The target is the tail assembly chaperone from Pseudomonas. The binder is a nanobody, and its residues are counted straight along the chain.

Target sequence: MAKISFQQNPTFKVDVEIPRVGGSAVKVPFTFNYLNRDQLAEFTDAEIQYSKEISDLIKDEQPSVKEVSAKAEEFQFDQLKKAINSWGFSEDLTDDNLRAVIRSAVAVPIAILDAYKGAYNKAREGNLPA

Starting binder sequence: EVQLVESGGGLVQPGGSLRLSCTTSTSLLDVYELGWYRQAPGKQRELVASILSTGVPKYADSMKGRFTISRDNARNTVFLEMNNLTTEDTAVYYCNAAVANSKGRIVAYWGQGTQVTVSS

Backbone model:
Amino acid sequence: MAKISFQQNPTFKVDVEIPRVGGSAVKVPFTFNYLNRDQLAEFTDAEIQYSKEISDLIKDEQPSVKEVSAKAEEFQFDQLKKAINSWGFSEDLTDDNLRAVIRSAVAVPIAILDAYKGAYNKAREGNLPA
Amino acid sequence: EVQLVESGGGLVQPGGSLRLSCTTSTSLLDVYELGWYRQAPGKQRELVASILSTGVPKYADSMKGRFTISRDNARNTVFLEMNNLTTEDTAVYYCNAAVANSKGRIVAYWGQGTQVTVSS
């Protein structure tokens, strides 16, 4: 009989619908990291802190679009760096290229993070391939 | 400058559910925060839930577990699902959206409100 390990698969795969300016969305394959309970808690706490920071900024200061967008881009970079193991874009997965993807269109980092979160529950239930 | 239209309010019995909708005149990608607030008679307006353009939601502590905020970017609509309602949830519910004005500053705009009444 094969031995059964308690270790979870470290990754799972999702085809992400990437919006394209002036065209139809395209499917891009991603491999995402499975976050253990402690890592998921840190990921979630970062979202809560970011939400509080942006809400307070808007309420108290009437910030510029540039200021809020810069904070969103940095938050999205930090989260996607934790989430993405590999991607199906032709460019290599590097910090510079990840920042370029985030800056390319507002809808793209949103689509990737939404796909990650939506697929995460399916993955921890064993419904997606590694 | 941005127009917000709330709908979905009404009369419901205790234990019932309602779904509120807020439709914006601009893309939700350009709405930096959209929140639901409520005001009961004689009370101050209070946050119920909000969602950032990045998709991150926030809930008032008293609303956790009963209310869910979500969005449909294709329809420029944010939803508030309200479950297990009690008479204490009776209030006017307002949509609030933070959008850039003509000078490039992010400011909040309010909808007109939709009445929710929980009564047996």

Every structure and every binding outcome below is computed; no laboratory measurement of affinity supports any of them.

The first step tests I106Y. I106 sits in CDR3, where it rests against the target's I58, P63, S64, V65 and V68, while its backbone hydrogen-bonds with the backbone of the target's P63. The predicted entry for I106Y lists its effect on binding as strongly unfavorable, so the starting design remains the best design so far. The model finds no dependable placement for Y106, so there are no new contacts to read. One possible reason is that Y brings a polar hydroxyl to a mostly greasy patch.

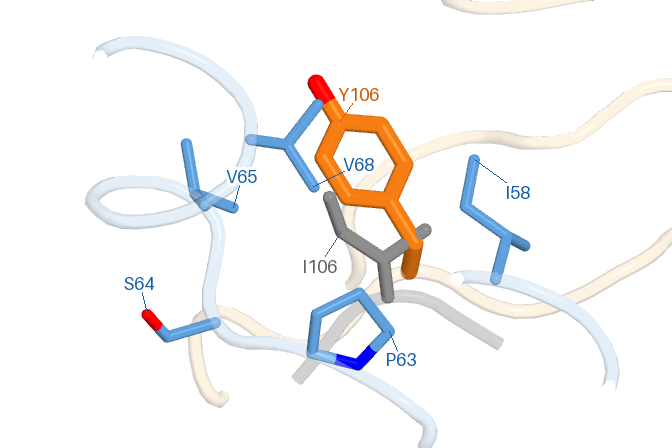
Close-up of I106Y, with the old side chain in gray, the new one in orange and the target's I58, P63, S64, V65 and V68 in blue. Each close-up shows one of several predicted models, with close polar atoms joined by dashes; some don't hold up in repeat predictions, and the text doesn't count them.

The next step combines L29A/K58R/G104E/I106V. In CDR1, L29 touches the target's V106 and A107. In CDR2, K58 hydrogen-bonds to the target's S55. In CDR3, G104 pairs backbone to backbone with the target's V65, and I106 has the contacts already described. If these four mutations were made together, binding would probably be improved, according to the prediction, and they are carried forward. R58 now hydrogen-bonds to the target's S51 and S55 and lies against S51 and K52. V106 keeps I58, V65, V68 and the backbone bond to P63, and E104 keeps its backbone pairing. A29 loses the contacts of L29, and the binder's R71 loses its salt bridge with the target's D114. The wider reach of R58 is a plausible source of the gain, but the four changes cannot be separated.

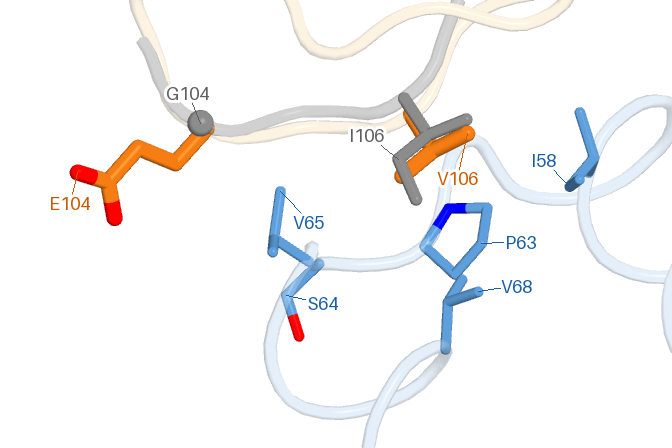
Close-up of I106V and G104E beside the target's I58, P63, S64, V65 and V68.

E33L comes next, alone. E33, in CDR1, hydrogen-bonds to the target's S55 and rests on it. Modeling suggests that, upon E33L, the binder loses affinity for the target, so E33 stays. L33 still touches S55 but cannot form the hydrogen bond. The binder's T54 gains hydrogen bonds to the target's K117, while Y32, L52 and V56 each give up a contact. The likely cost is a greasy side chain facing a polar serine.

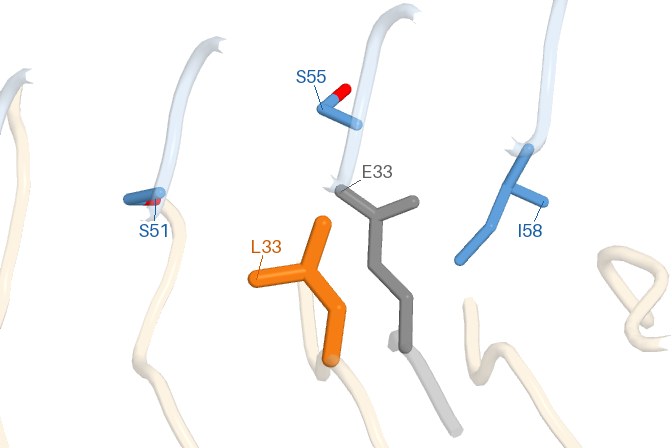
Close-up of E33L beside the target's S51, S55 and I58.

The following step joins V56I/K103E/A108P. V56, in CDR2, lies against the target's E47, Y50 and F75. In CDR3, K103 has no lasting contact with the target, and A108 only grazes I58. Predicted binding with the trio improves, and it becomes part of the best design so far. I56 touches the same three residues as V56, E103 remains free of the target, and P108 still only grazes I58. The contacts therefore do not explain the gain. The larger greasy side chain of I56 may help, but no single mutation can be credited.

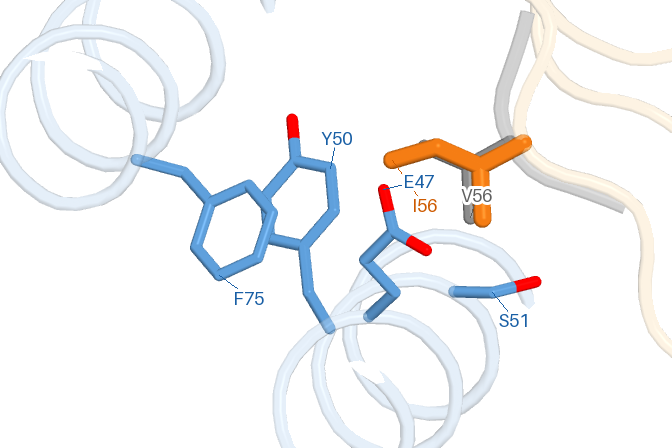
Close-up of V56I beside the target's E47, Y50, S51 and F75.

Now T54W/I56N/R105Y are made together. T54, in CDR2, brushes the target's Q76 and I110; I56 has the contacts just given; R105, in CDR3, rests on Q62 and S64. The predicted entry for this combination lists its effect on binding as strongly unfavorable, and none of it is kept. W54 reaches the target's Y50, A72 and I110, and Y105 sits on P63 and S64. N56 hydrogen-bonds to E47 but no longer touches Y50 or F75. New contacts also form between the binder's E33 and Y37 and the target's K59, so the count of interactions is not the problem. Placing a polar side chain at position 56 is one likely cost, though the step does not isolate it.

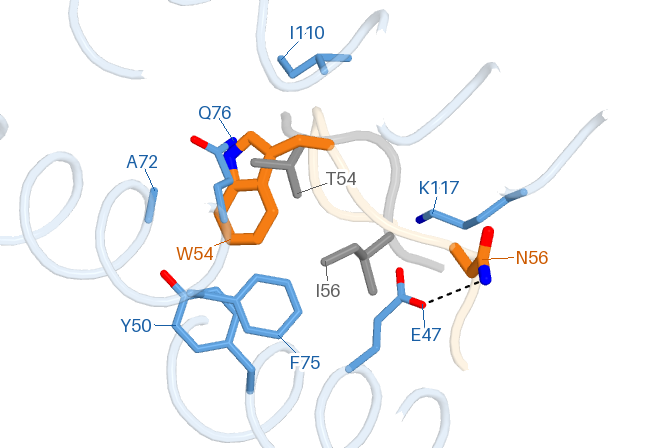
Close-up of I56N and T54W beside the target's E47, Y50, A72, F75, Q76, I110 and K117.

R58D/V106A follows. R58 hydrogen-bonds to the target's S51 and S55 and also lies against I48, S51 and K52; V106 rests on I58, V65 and V68. If both mutations were made, binding would probably be badly compromised, the model indicates, and the best design so far is unchanged. D58 forms a salt bridge with K52 but loses both serine hydrogen bonds. A106 keeps its backbone bond to P63 but not the side-chain contacts. A shorter side chain at 106 and a reversed charge at 58 could each hurt, and their shares are unknown.

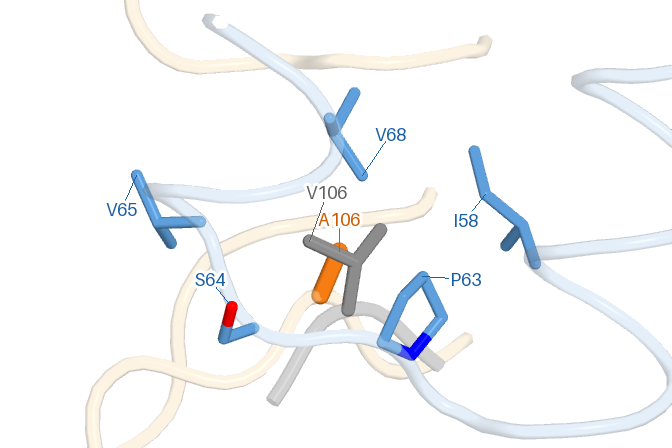
Close-up of V106A beside the target's I58, P63, S64, V65 and V68.

The next step makes I56K/R58L/R105L. The old residues are familiar: I56 on the target's E47, Y50 and F75, R58 on its serines and neighbors, and R105 on Q62 and S64. Modeling suggests that, upon these three mutations, the binder loses a great deal of affinity for the target, and they are dropped. No trustworthy placement emerges for any of the new side chains. The pattern would fit a charge put where a greasy side chain sat and a greasy one put where a charge sat, but that is inference.

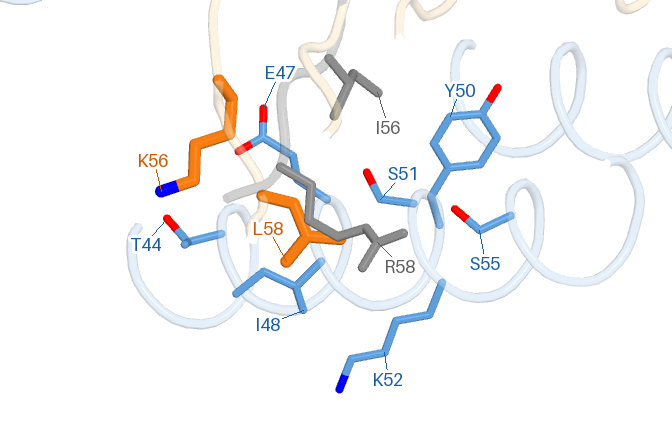
Close-up of R58L and I56K beside the target's T44, E47, I48, Y50, S51, K52 and S55.

G55N is tested by itself. G55, in CDR2, has no steady contact with the target. Predicted binding with G55N improves, and N55 is carried forward. It hydrogen-bonds to the target's D114, and the neighboring T54 now hydrogen-bonds to Y50 and rests on it. Because this is a lone mutation, the gain belongs to it; a polar side chain near an acidic residue is a sensible explanation.

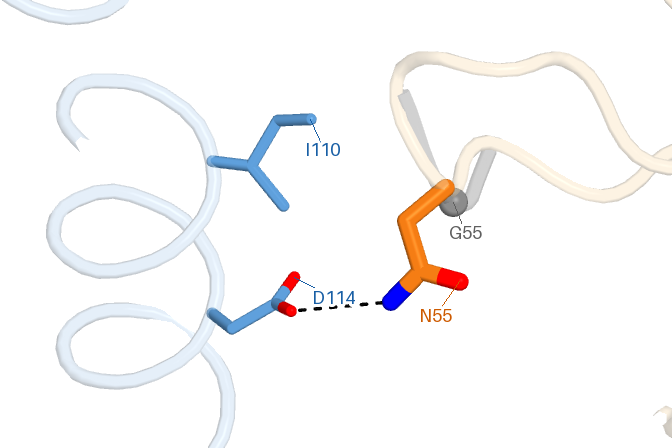
Close-up of G55N beside the target's I110 and D114.

Y32G/S50T/T54A/R58S come as a group. Y32, in CDR1, lies on the target's V65 and V68. In CDR2, S50 skims S51 and S55, T54 holds Y50, and R58 bonds to S51 and S55. The predicted entry for the group lists its effect on binding as strongly unfavorable, so it is not adopted. The model cannot place the new residues reliably. Three of the four mutations shorten a side chain that has contacts to lose, which may be the cause, but the blame cannot be divided.

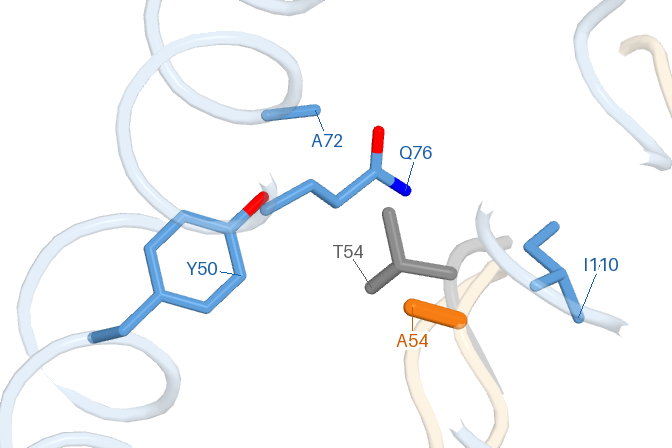
Close-up of T54A beside the target's Y50, A72, Q76 and I110.

E33L returns, alone, now in the improved design. E33 again hydrogen-bonds to the target's S55. If E33L were made here, binding would probably be badly compromised, by the model's estimate, and E33 is retained. L33 touches S55 and I58, so it gains a greasy neighbor, but its hydrogen bond is gone, and T54 loses its bond to Y50. The missing polar contacts probably outweigh the added greasy one.

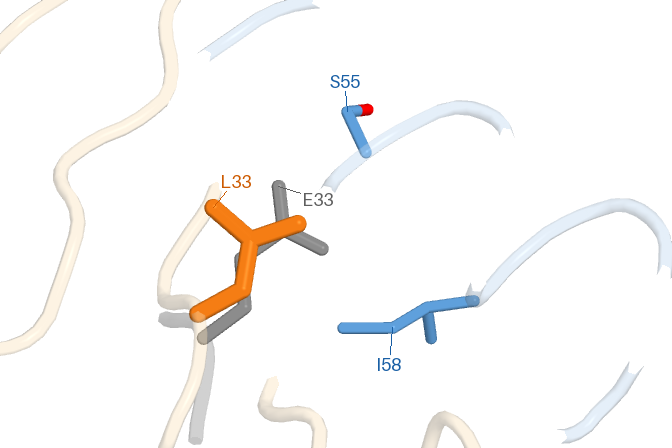
Close-up of E33L beside the target's S55 and I58.

A29S/E33I/I56V/P57I are then made together. A29 has no steady contact, E33 bonds to the target's S55, I56 rests on E47, Y50 and F75, and P57 grazes S51. Modeling suggests that, upon these mutations, the binder roughly retains its affinity for the target; they are not carried forward. I33 sits on I54, S55 and I58, V56 keeps all three contacts of I56, and S29 and I57 hold nothing steady. R58 loses its bond to S55, while T54 and N55 gain contacts. A greasy residue at 33 is thus not always costly in the predictions, though compensation within the group may hide its effect.

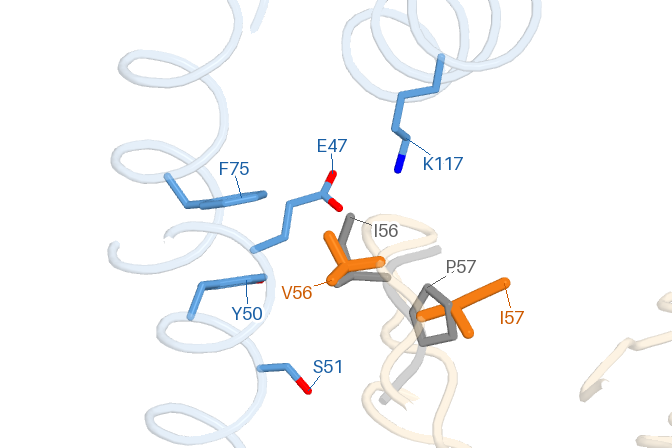
Close-up of I56V and P57I beside the target's E47, Y50, S51, F75 and K117.

T54Q/V106F is next. T54 hydrogen-bonds to the target's Y50 and rests on it; V106 lies on I58, V65 and V68. Predicted binding with the pair holds about level, and the best design so far stands. Q54 keeps the bond to Y50 and touches I110, while F106 keeps every contact of V106. Other contacts shift in both directions. It appears that position 106 can accept a large side chain if it is greasy, although the pairing leaves this uncertain.

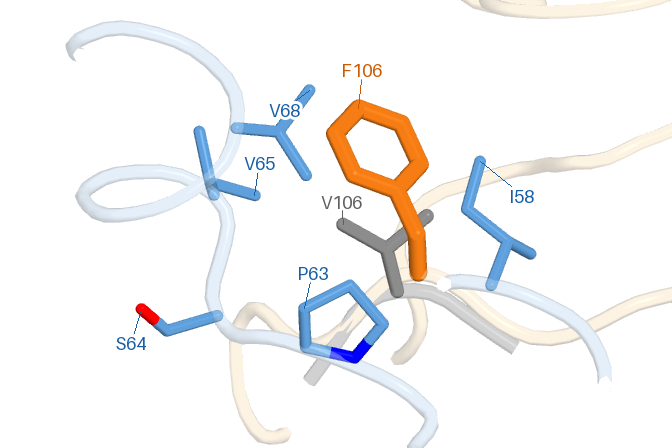
Close-up of V106F beside the target's I58, P63, S64, V65 and V68.

R105Y/V106I stays in CDR3. R105 rests on the target's Q62 and S64, V106 on its greasy patch. The predicted entry for this pair lists its effect on binding as null, or nearly so, and it is not adopted. Y105 shifts to P63 and S64, I106 repeats the contacts of V106, and R58 loses its bond to S51. V and I are close in size and equally greasy, which fits the small change.

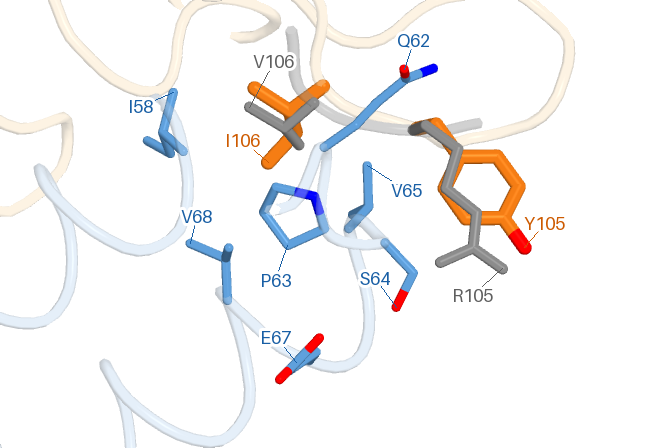
Close-up of V106I and R105Y beside the target's I58, Q62, P63, S64, V65, E67 and V68.

V31A/E33L/I56V are combined next. V31, in CDR1, has no steady contact; E33 bonds to the target's S55; I56 covers E47, Y50 and F75. If all three were made, binding would probably be badly compromised, the prediction says, and they are set aside. L33 touches S55 and I58 without a hydrogen bond, V56 keeps only E47, and T54 lets go of Y50. The loss of E33 is a likely contributor, since E33L alone is also predicted to be harmful.

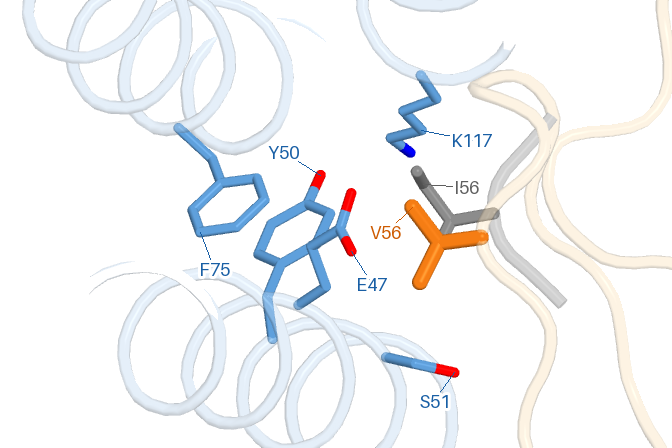
Close-up of I56V beside the target's E47, Y50, S51, F75 and K117.

S53Y/P108L brings two larger side chains. S53, in CDR2, merely skims the target's I110, and P108, in CDR3, skims I58. Modeling suggests that, upon S53Y/P108L, the binder gains affinity for the target, and both are carried forward. Y53 lies against V68, A72 and V106, L108 settles on I58 and K59, and R105 forms a salt bridge with E67. Both new side chains cover greasy target residues that were barely touched before, a likely reason for the gain, though their shares are unknown.

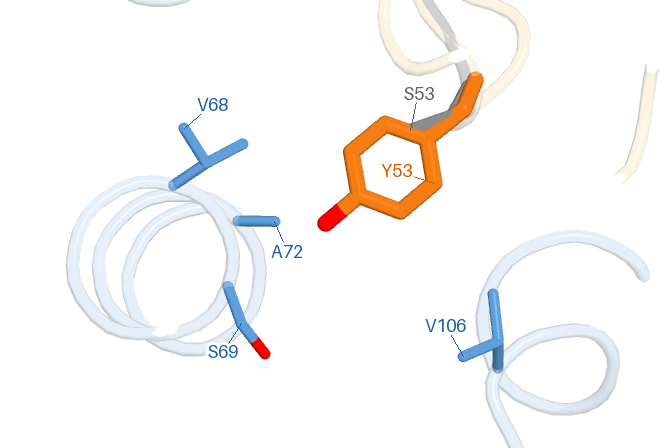
Close-up of S53Y beside the target's V68, S69, A72 and V106.

T54S/I56V is the last step. T54 hydrogen-bonds to the target's Y50 and rests on it; I56 lies on E47, Y50 and F75. Predicted binding with the pair worsens, and neither mutation is kept. S54 only skims I110 and D114, and V56 keeps E47 alone. Y53 bonds to Y50 but leaves V68. Two smaller side chains giving up contact around Y50 would account for the loss.

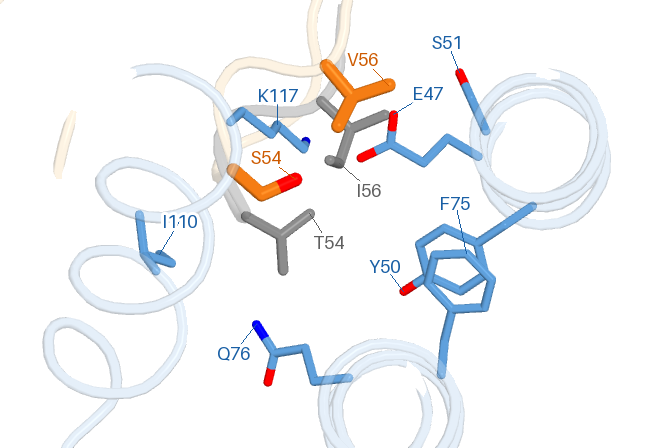
Close-up of I56V and T54S beside the target's E47, Y50, S51, F75, Q76, I110 and K117.

The overall best is therefore the design that carries S53Y/P108L, predicted to bind far better than the starting one.

Final binder sequence: EVQLVESGGGLVQPGGSLRLSCTTSTSLADVYELGWYRQAPGKQRELVASILYTNIPRYADSMKGRFTISRDNARNTVFLEMNNLTTEDTAVYYCNAAVANSEERVVLYWGQGTQVTVSS

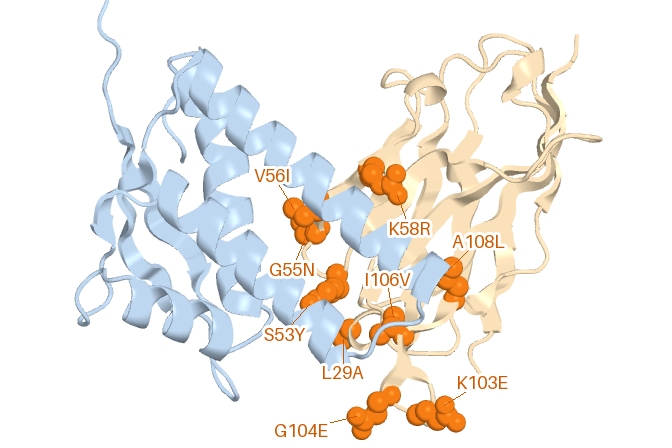
The whole final complex, with the target in pale blue, the binder in pale orange, and side chains that differ from the start as orange spheres.

What does this target want from a binder? In CDR3, the predictions favor a greasy side chain at 106 against the target's I58 and V65: V and I serve, F seems tolerated, and Y fails on its own. A falls short in a pair, so its own effect is less certain. L at 108 extends this greasy contact. R at 105 can pair with the target's E67, but Y there appears in both a harmful and a neutral combination, so that position is less settled.

In CDR2, position 56 favors I against Y50 and F75. V gives mixed results in company, and the combinations with N or K fare badly. At 58, R suits the polar S51 and S55; D, L and S all appear in strongly harmful combinations. N at 55 has the clearest support, as a lone gain beside D114. Y at 53 adds greasy cover, and T at 54 holds Y50, a role Q may share.

In CDR1, keep E33 for its bond to S55: L is predicted to hurt both times it is tried alone, though I passes within a group. Y32 covers V65 and V68, and its replacement by G is tested only in a harmful group. Above all, the predictions advise against polar or charged side chains at 56, against trimming 106, and against trading R58 for a side chain that cannot serve the two serines.